# Fitting a minibinder to a charged site on a NUDIX hydrolase

A charged protein surface is already well served by water, so a binder must replace the water it displaces with suitable partners. The site considered here, on a NUDIX hydrolase from Actinomycetota, mixes arginines and lysines with acids and tyrosines. How should a 77-residue minibinder meet it?

Target sequence: MTEPDEGRTVLAAGGVVRRRRVDRGHRKHEEIAVVHRPRYDDWSLPKGKLEPGEPAETGALREVEEETGLRCRLGPELSSTRYRDRHGRPKQVRYWMMDPIEDTDFVPNDEVDELRWCSPHDAVKLLTYEHDRRLVEDLRE

Starting binder: MSDEEMEDLDPEQRKFVREVFGKEYKTASELVEKMSLEEIWEELLEALMEMEDDDNDNFNIDSFQRNLKKMYNRLKQ

This is the structural model for those sequences.
């Protein structure tokens, strides 16, 4: 066996939801969705734990919809994030680029009370956690 | 302990340092003058193992250790 017991690693999935906007100068630019959690007063990329047996692609789309209300089309997979949680358990979060299928107004929920669309540059300033900022910084623009 | 001295830590990491050391030490500078990095980290690890709260799913223990080392070296100089 080349890896630790799969039941020990916490598996999660999420997405960088990207949309295209035209600014006042008629320049096209891209925005990504970042969410605020009132419990921690933090800003992060939408993600969540996979359900048992759930394919990661399916879980990413599900968690993004649950947290943002956005139904998305799946794009390419991005770099995964690996770290140890507070109890030392290994954790892996896999992320995908995503495009919204339709415009949908955000509705606050128990976990997320604000969704903000911002340029990748502004997202890096807003994101609370180093691993989220690094993921966004590594995106090509 | 002020957030300014703990700028290397994220907000959750700062909160945890205050919970463990805030009653004994008024500032992060005082903490690093009185304790070695190894001693500080051992106390934080012990406290992390004893916590039973719901985990913030963005908490990263590896980041905490790296950031604590940065803070320690910056304040110790």
């Amino acid at each position: 066996m080349t890896e630790p017991d799969e039941g020990r690693t916490v598996l999660a999935a999420g997405g960088v939801v990207r949309r295209r906007r035209v600014d006042r100068g008629h320049r096209k630019h891209e925005e990504i969705a970042v969410v605020h959690r009132p419990r921690y007063d933090d800003w992060s990329l939408p993600k969540g734990k996979l359900e048992p047996g759930e394919p990661a692609e399916t879980g990413a789309l599900r968690e993004v919809e649950e947290e943002t209300g956005l139904r998305c089309r799946l794009g390419p997979e991005l770099s995964s994030t690996r770290y140890r949680d507070r109890h030392g358990r290994p954790k892996q979060v896999r992320y995908w680029m995503m495009d919204p299928i339709e415009d949908t107004d955000f509705v606050p929920n128990d976990e997320v009370d604000e969704l903000r669309w911002c340029s990748p540059h502004d997202a890096v300033k807003l994101l609370t956690y180093e691993h989220d900022r690094r993921l966004v910084e590594d995106l090509r623009e | 302990m002020s957030d300014e001295e703990m700028e290397d830590l994220d907000p959750e990491q700062r909160k945890f340092v205050r919970e463990v050391f805030g009653k004994e030490y008024k500032t992060a500078s005082e903490l690093v003058e009185k304790m070695s990095l190894e001693e500080i980290w051992e106390e934080l690890l012990e406290a992390l193992m004893e916590m039973e709260d719901d985990d913030n799913d963005n908490f990263n223990i590896d980041s905490f250790q790296r950031n604590l080392k940065k803070m320690y070296n910056r304040l110790k100089q």

All structures and outcomes here are computed predictions, not measurements, and real binding may differ. Each round edits the best design so far and is judged against it, and only improvements are carried forward.

## Around the target's Arg86

Problem 1: Does the F59I variant bind less well than the starting design?

Solution: Yes, it is predicted to bind far less well. The binder's Phe59, in the loop between helices 3 and 4, rests against target Arg86. With isoleucine, no reliable bound arrangement emerges. A flat ring may cover arginine in a way that a branched side chain cannot.

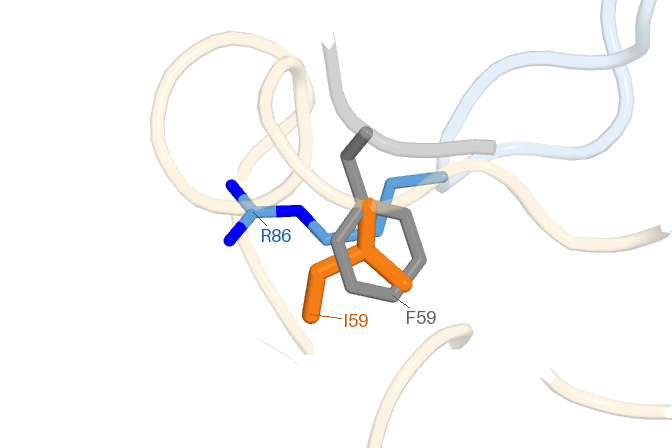
F59I overlaid on the earlier pose near target Arg86, with the old side chain gray, the new one orange and the target blue. These views use one predicted model apiece and draw its polar contacts as dashes; some don't hold up in repeat predictions, and the text doesn't count them.

Problem 2: Where does L48M stand relative to the best design so far?

Solution: About level in predicted binding, so leucine stays. In binder helix 3, Leu48 only grazes target Arg86 and His87, while methionine settles against Arg86. The closer fit brings no clear benefit.

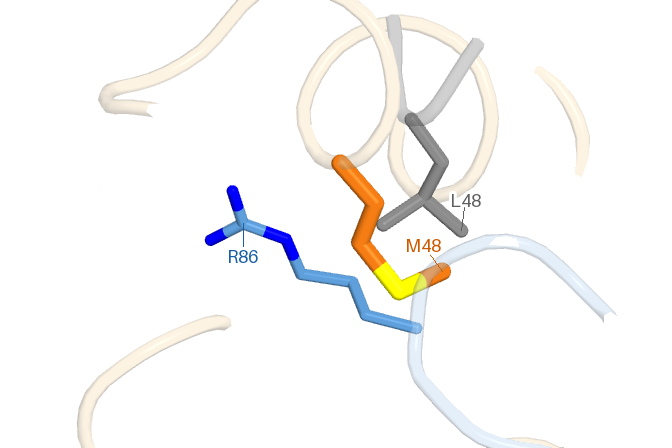
L48M beside target Arg86.

Problem 3: Would M51E give you a better binder?

Solution: Yes, a better one by prediction, and the edit is kept. The binder's Met51 just brushes target Arg86 and His87, whereas glutamate forms a salt bridge with Arg86. Binder Asp10 also gains contact with target Tyr129. A long, charged side chain may suit these polar surroundings better than methionine.

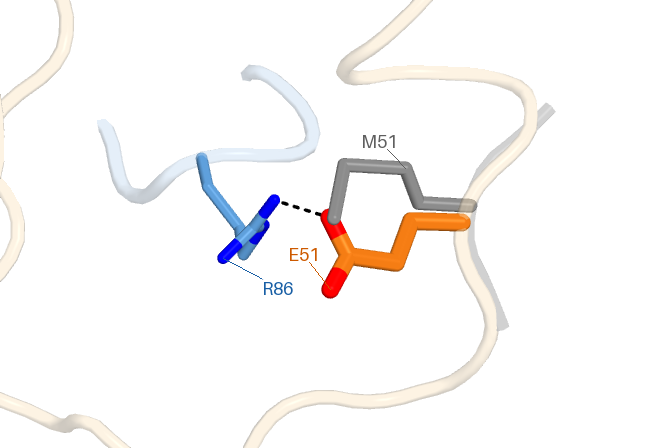
M51E beside target Arg86.

Problem 4: Is E52P better, worse or a tie?

Solution: Predicted to be far worse. The binder's Glu52 has no consistent target partner, yet with proline the complex cannot be modelled with confidence. Proline restricts the backbone and removes an amide hydrogen, so it may distort the loop.

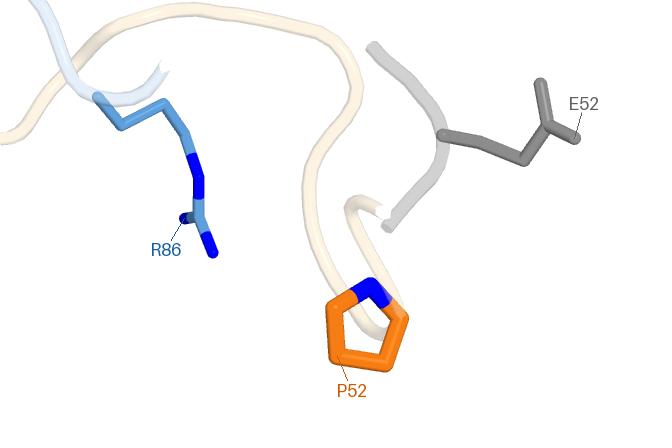
E52P overlaid on the earlier pose, with target Arg86.

## The acidic loop and its flanking helices

Problem 5: Does N56Y bind less well than the best design so far?

Solution: Yes, far less well in the model. The binder's Asn56 hydrogen-bonds to target Arg37, Tyr40 and Tyr129, and lies against Tyr40. The tyrosine variant has no dependable placement, perhaps because the ring is too large for this space.

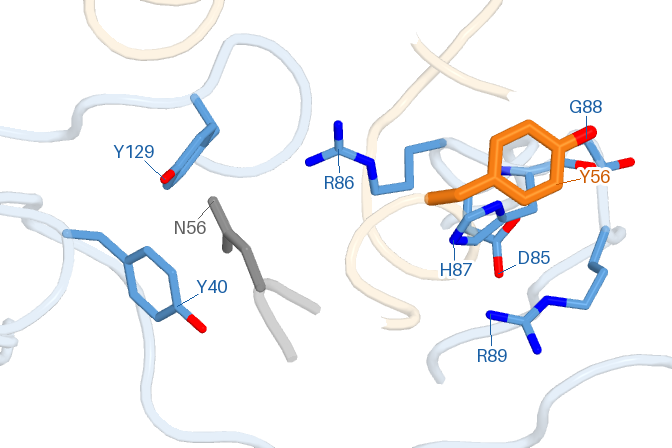
N56Y overlaid on the earlier pose, with target residues including Tyr40, Arg86 and Tyr129.

Problem 6: Where does D62F stand?

Solution: Far behind in predicted binding. Asp62, in binder helix 4, forms a salt bridge with target Arg84 and a hydrogen bond to its backbone. A phenylalanine side chain can make neither, which may explain why the variant finds no convincing pose.

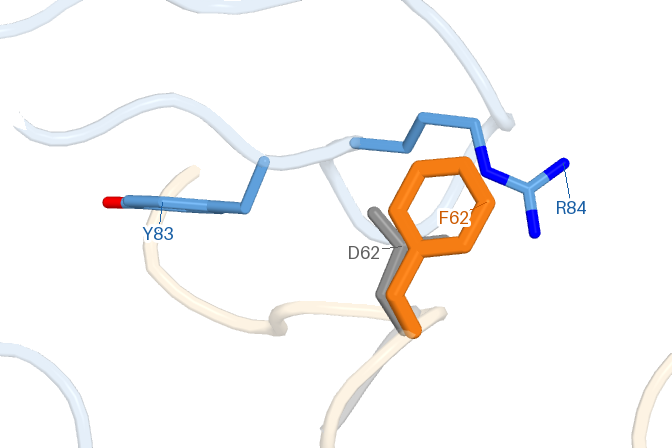
D62F overlaid on the earlier pose, with target Tyr83 and Arg84.

Problem 7: Would N56D, N58D and S63E together give you a better binder?

Solution: No, the prediction is a worse one. Binder Asp56 loses asparagine's hydrogen bond to target Tyr129. Binder Asp58 gains salt bridges with target Arg37, Lys47 and Lys91, but sits near the target's Asp42 and Asp132. Binder Glu63 likewise pairs with target Arg134 while pressing against Glu130, formerly serine's hydrogen-bond partner. Repulsion may outweigh the new attractions, though no single edit can be blamed.

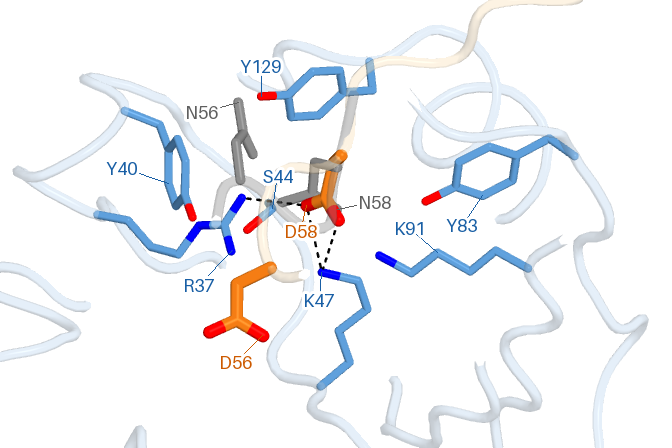
N58D and N56D among target residues including Arg37, Tyr40, Lys47 and Lys91.

Problem 8: Is L48M with N60D better, worse or a tie?

Solution: Better, as modelled, and both edits are kept. Binder residue 48 still touches target Arg86, and binder residue 60 still touches target Tyr83. Elsewhere, binder Asn58 gains contact with target His131, while binder Asp62 loses some with target Arg84. The earlier tie for L48M points toward N60D, but that test preceded M51E, and the contacts offer no clear explanation.

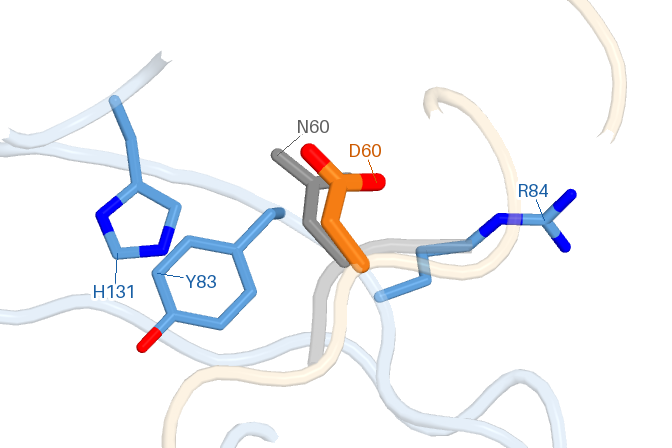
N60D with target Tyr83, Arg84 and His131.

Problem 9: Does D57Y bind less well than the best design so far?

Solution: Yes, it is expected to bind far less well. The binder's Asp57 forms salt bridges with target Arg37 and Lys47, plus backbone hydrogen bonds to Tyr83 and Lys91. Tyrosine leaves the binder's position uncertain, plausibly because it removes the charge and adds bulk.

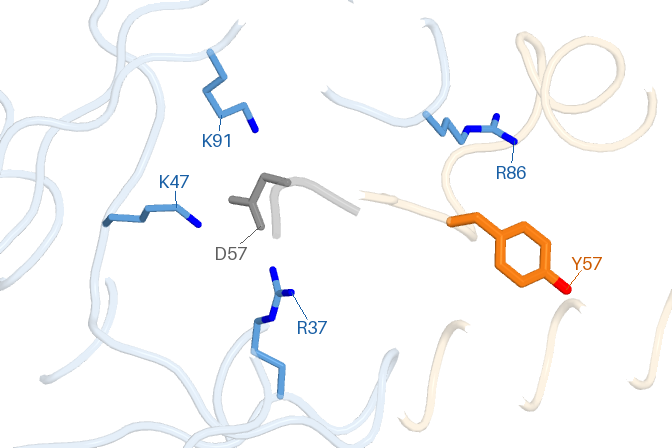
D57Y overlaid on the earlier pose, with target Arg37, Lys47, Arg86 and Lys91.

Problem 10: Where does the combination of E42Q, F59I and D60N stand?

Solution: Far behind, by prediction, with no trustworthy pose. Binder Glu42 has no regular target contact to lose, but binder Phe59 and Asp60 lie against target Arg86 and Tyr83, respectively. F59I alone has a similar effect in round 1 and may be sufficient here.

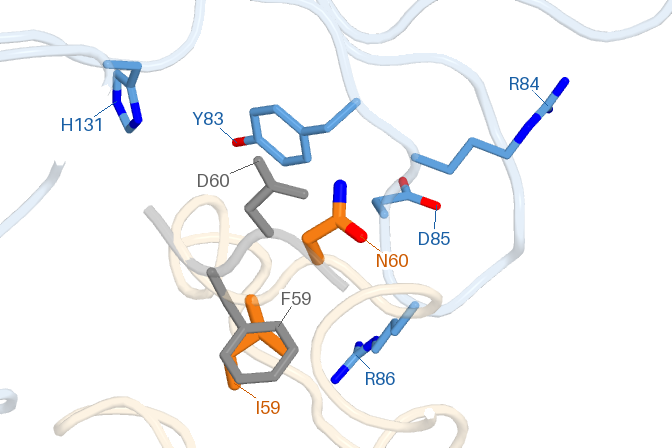
F59I and D60N with target residues including Tyr83 and Arg86.

Problem 11: Would N56T give you a better binder?

Solution: Yes, predicted binding improves, and the edit is kept. Binder residue 56 leaves target Tyr40 and Tyr129, and as threonine it hydrogen-bonds to target Arg37, Lys47 and Glu111 and touches Glu67. The whole binder shifts, bringing its Pro11 against target Tyr40 and Asp42 while its Asp57 loses the salt bridge with target Arg37. The gain may owe as much to this new seating as to threonine itself.

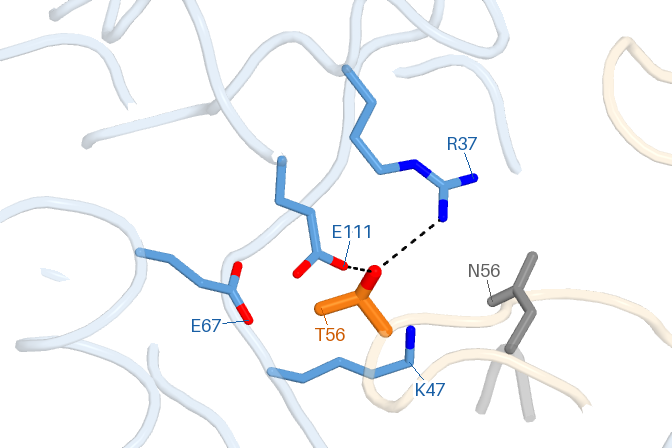
N56T with target Arg37, Lys47, Glu67 and Glu111, the old binder overlaid on the new pose.

Problem 12: Are E51D, D54E and I61Q together better, worse or a tie?

Solution: Far worse in the computed comparison. Binder Asp51 keeps the salt bridge with target Arg86, but lengthening binder Asp54 loses the one with target Arg39. Binder Gln61 preserves isoleucine's backbone pairing with target Arg84, yet no longer rests against Asp85 and Arg86. Either loss could matter, and this round cannot separate the edits.

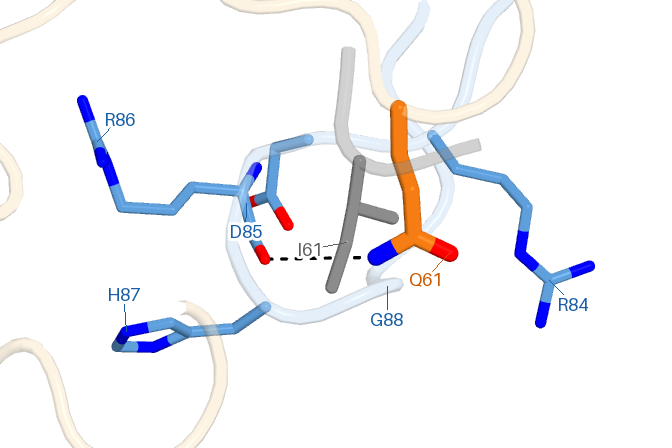
I61Q beside the target stretch from Arg84 to Gly88.

Problem 13: Does E51Y with N58D bind less well than the best design so far?

Solution: Yes, predicted binding is much poorer. Binder Tyr51 touches target Arg86 without a salt bridge. Binder Asp58 pairs with target Arg37 and Lys47 but again approaches Asp42. The pose shifts, and binder Asp10 and Pro11 lose contacts. Repulsion at position 58 is a plausible contributor, although N58D is never tested alone.

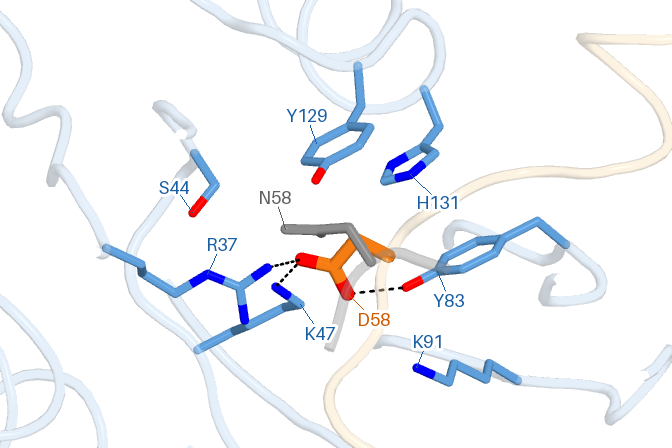
N58D among target residues including Arg37, Lys47, Tyr83 and Tyr129.

## Helix 1 and the loop's polar contacts

Problem 14: Where does the combination of K15H, F16M and T56N stand?

Solution: Ahead in predicted binding, and all three edits are kept. In binder helix 1, His15 retains lysine's contact with target Tyr40 without holding a positive charge next to Arg39. Binder residue 16 only skims target Arg86, before and after. The restored binder Asn56 stays roughly where threonine sat, hydrogen-bonding to target Arg37, Lys47 and Glu67. Relief of repulsion may help, but the credit belongs to the set.

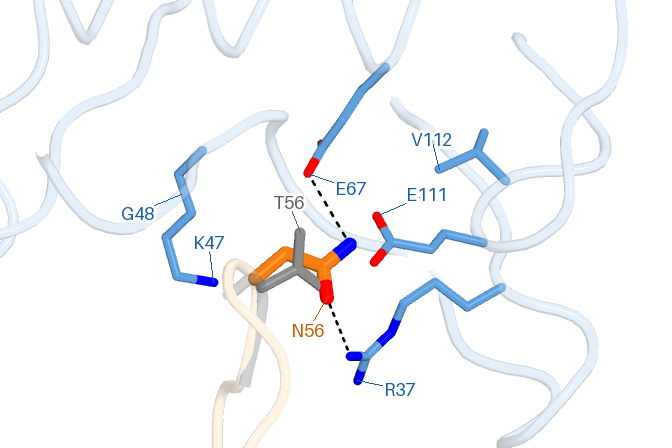
T56N among target residues including Arg37, Lys47, Glu67 and Glu111.

Problem 15: Would D55W give you a better binder?

Solution: No, a far worse one is expected. The binder's Asp55 pairs backbone to backbone with target Lys49, despite the nearby acid Glu63. Tryptophan gives up that bond and lies against target Arg86, while binder Asp10 and Pro11 lose contacts. The large ring probably forces the loop to rearrange.

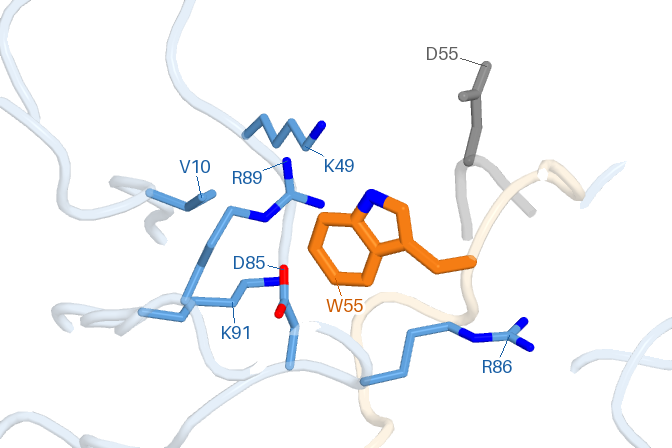
D55W with target residues including Lys49 and Arg86, the old binder overlaid on the new pose.

Problem 16: Is D53E better, worse or a tie?

Solution: A predicted tie, so aspartate stays. Binder Glu53 keeps the salt bridge with target Lys49 and adds others with Arg89 and Lys91, while remaining near the target's Asp85. Extra salt bridges may barely repay the cost of displacing water and ordering a longer side chain.

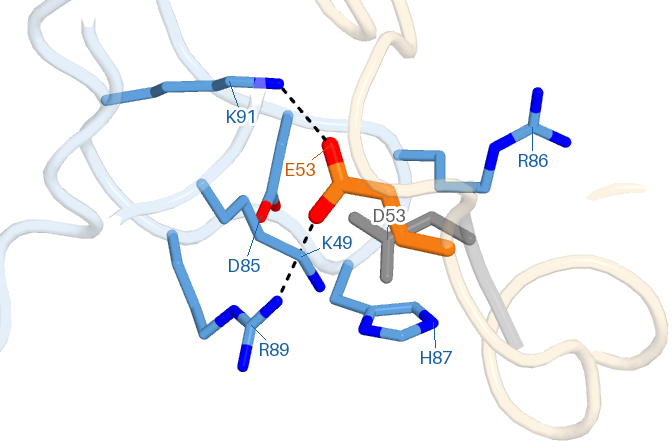
D53E among target residues including Lys49, Asp85, Arg89 and Lys91.

Problem 17: Does E51R bind less well than the best design so far?

Solution: No, about as well in the model, and glutamate stays. Binder Arg51 loses the salt bridges with target Arg39 and Arg86 but keeps a backbone hydrogen bond to His87. The contacts do not fully explain the tie, which suggests that negative charge is not essential here.

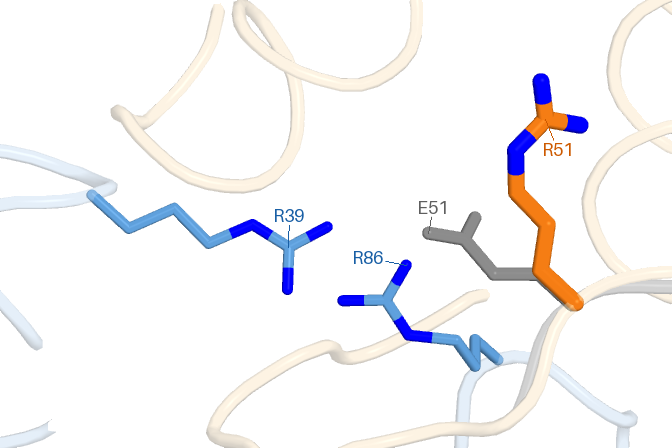
E51R with target Arg39 and Arg86.

## The interface as a whole

The best design overall comes from round 14 and is predicted, with a confidently modelled interface, to bind far better than the start. It carries K15H, F16M, L48M, M51E and N60D, with position 56 back at asparagine.

Final binder: MSDEEMEDLDPEQRHMVREVFGKEYKTASELVEKMSLEEIWEELLEAMMEEEDDDNDNFDIDSFQRNLKKMYNRLKQ

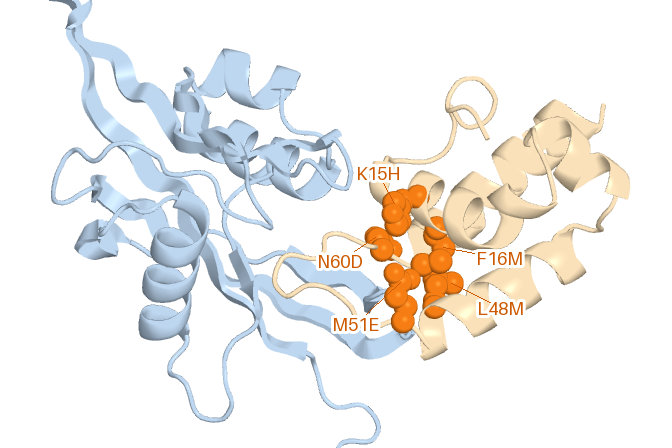
The final complex, with the target pale blue, the binder pale orange and side chains that differ from the start as orange spheres.

The predictions favor an interface carried by the binder's acidic loop and the start of helix 4. Single edits support an aromatic Phe59 against target Arg86, small acids at binder positions 55 and 57, and Asp62 facing target Arg84. Binder position 56 suits a small, neutral, polar residue such as asparagine or threonine, while position 51 accepts a long side chain of either charge.

Grouped edits give weaker support to the binder's Asp54 near target Arg39, neutral Asn58 near Lys47, Met48 on Arg86, Asp60 on Tyr83, Ile61 along Arg84 to Arg86, and His15 on Tyr40.

The predictions disfavor proline at binder position 52, isoleucine at 59, and bulky rings at 55, 56, 57 or 62. They also suggest caution with extra acids, because the target's own carboxylates lie among its arginines and lysines.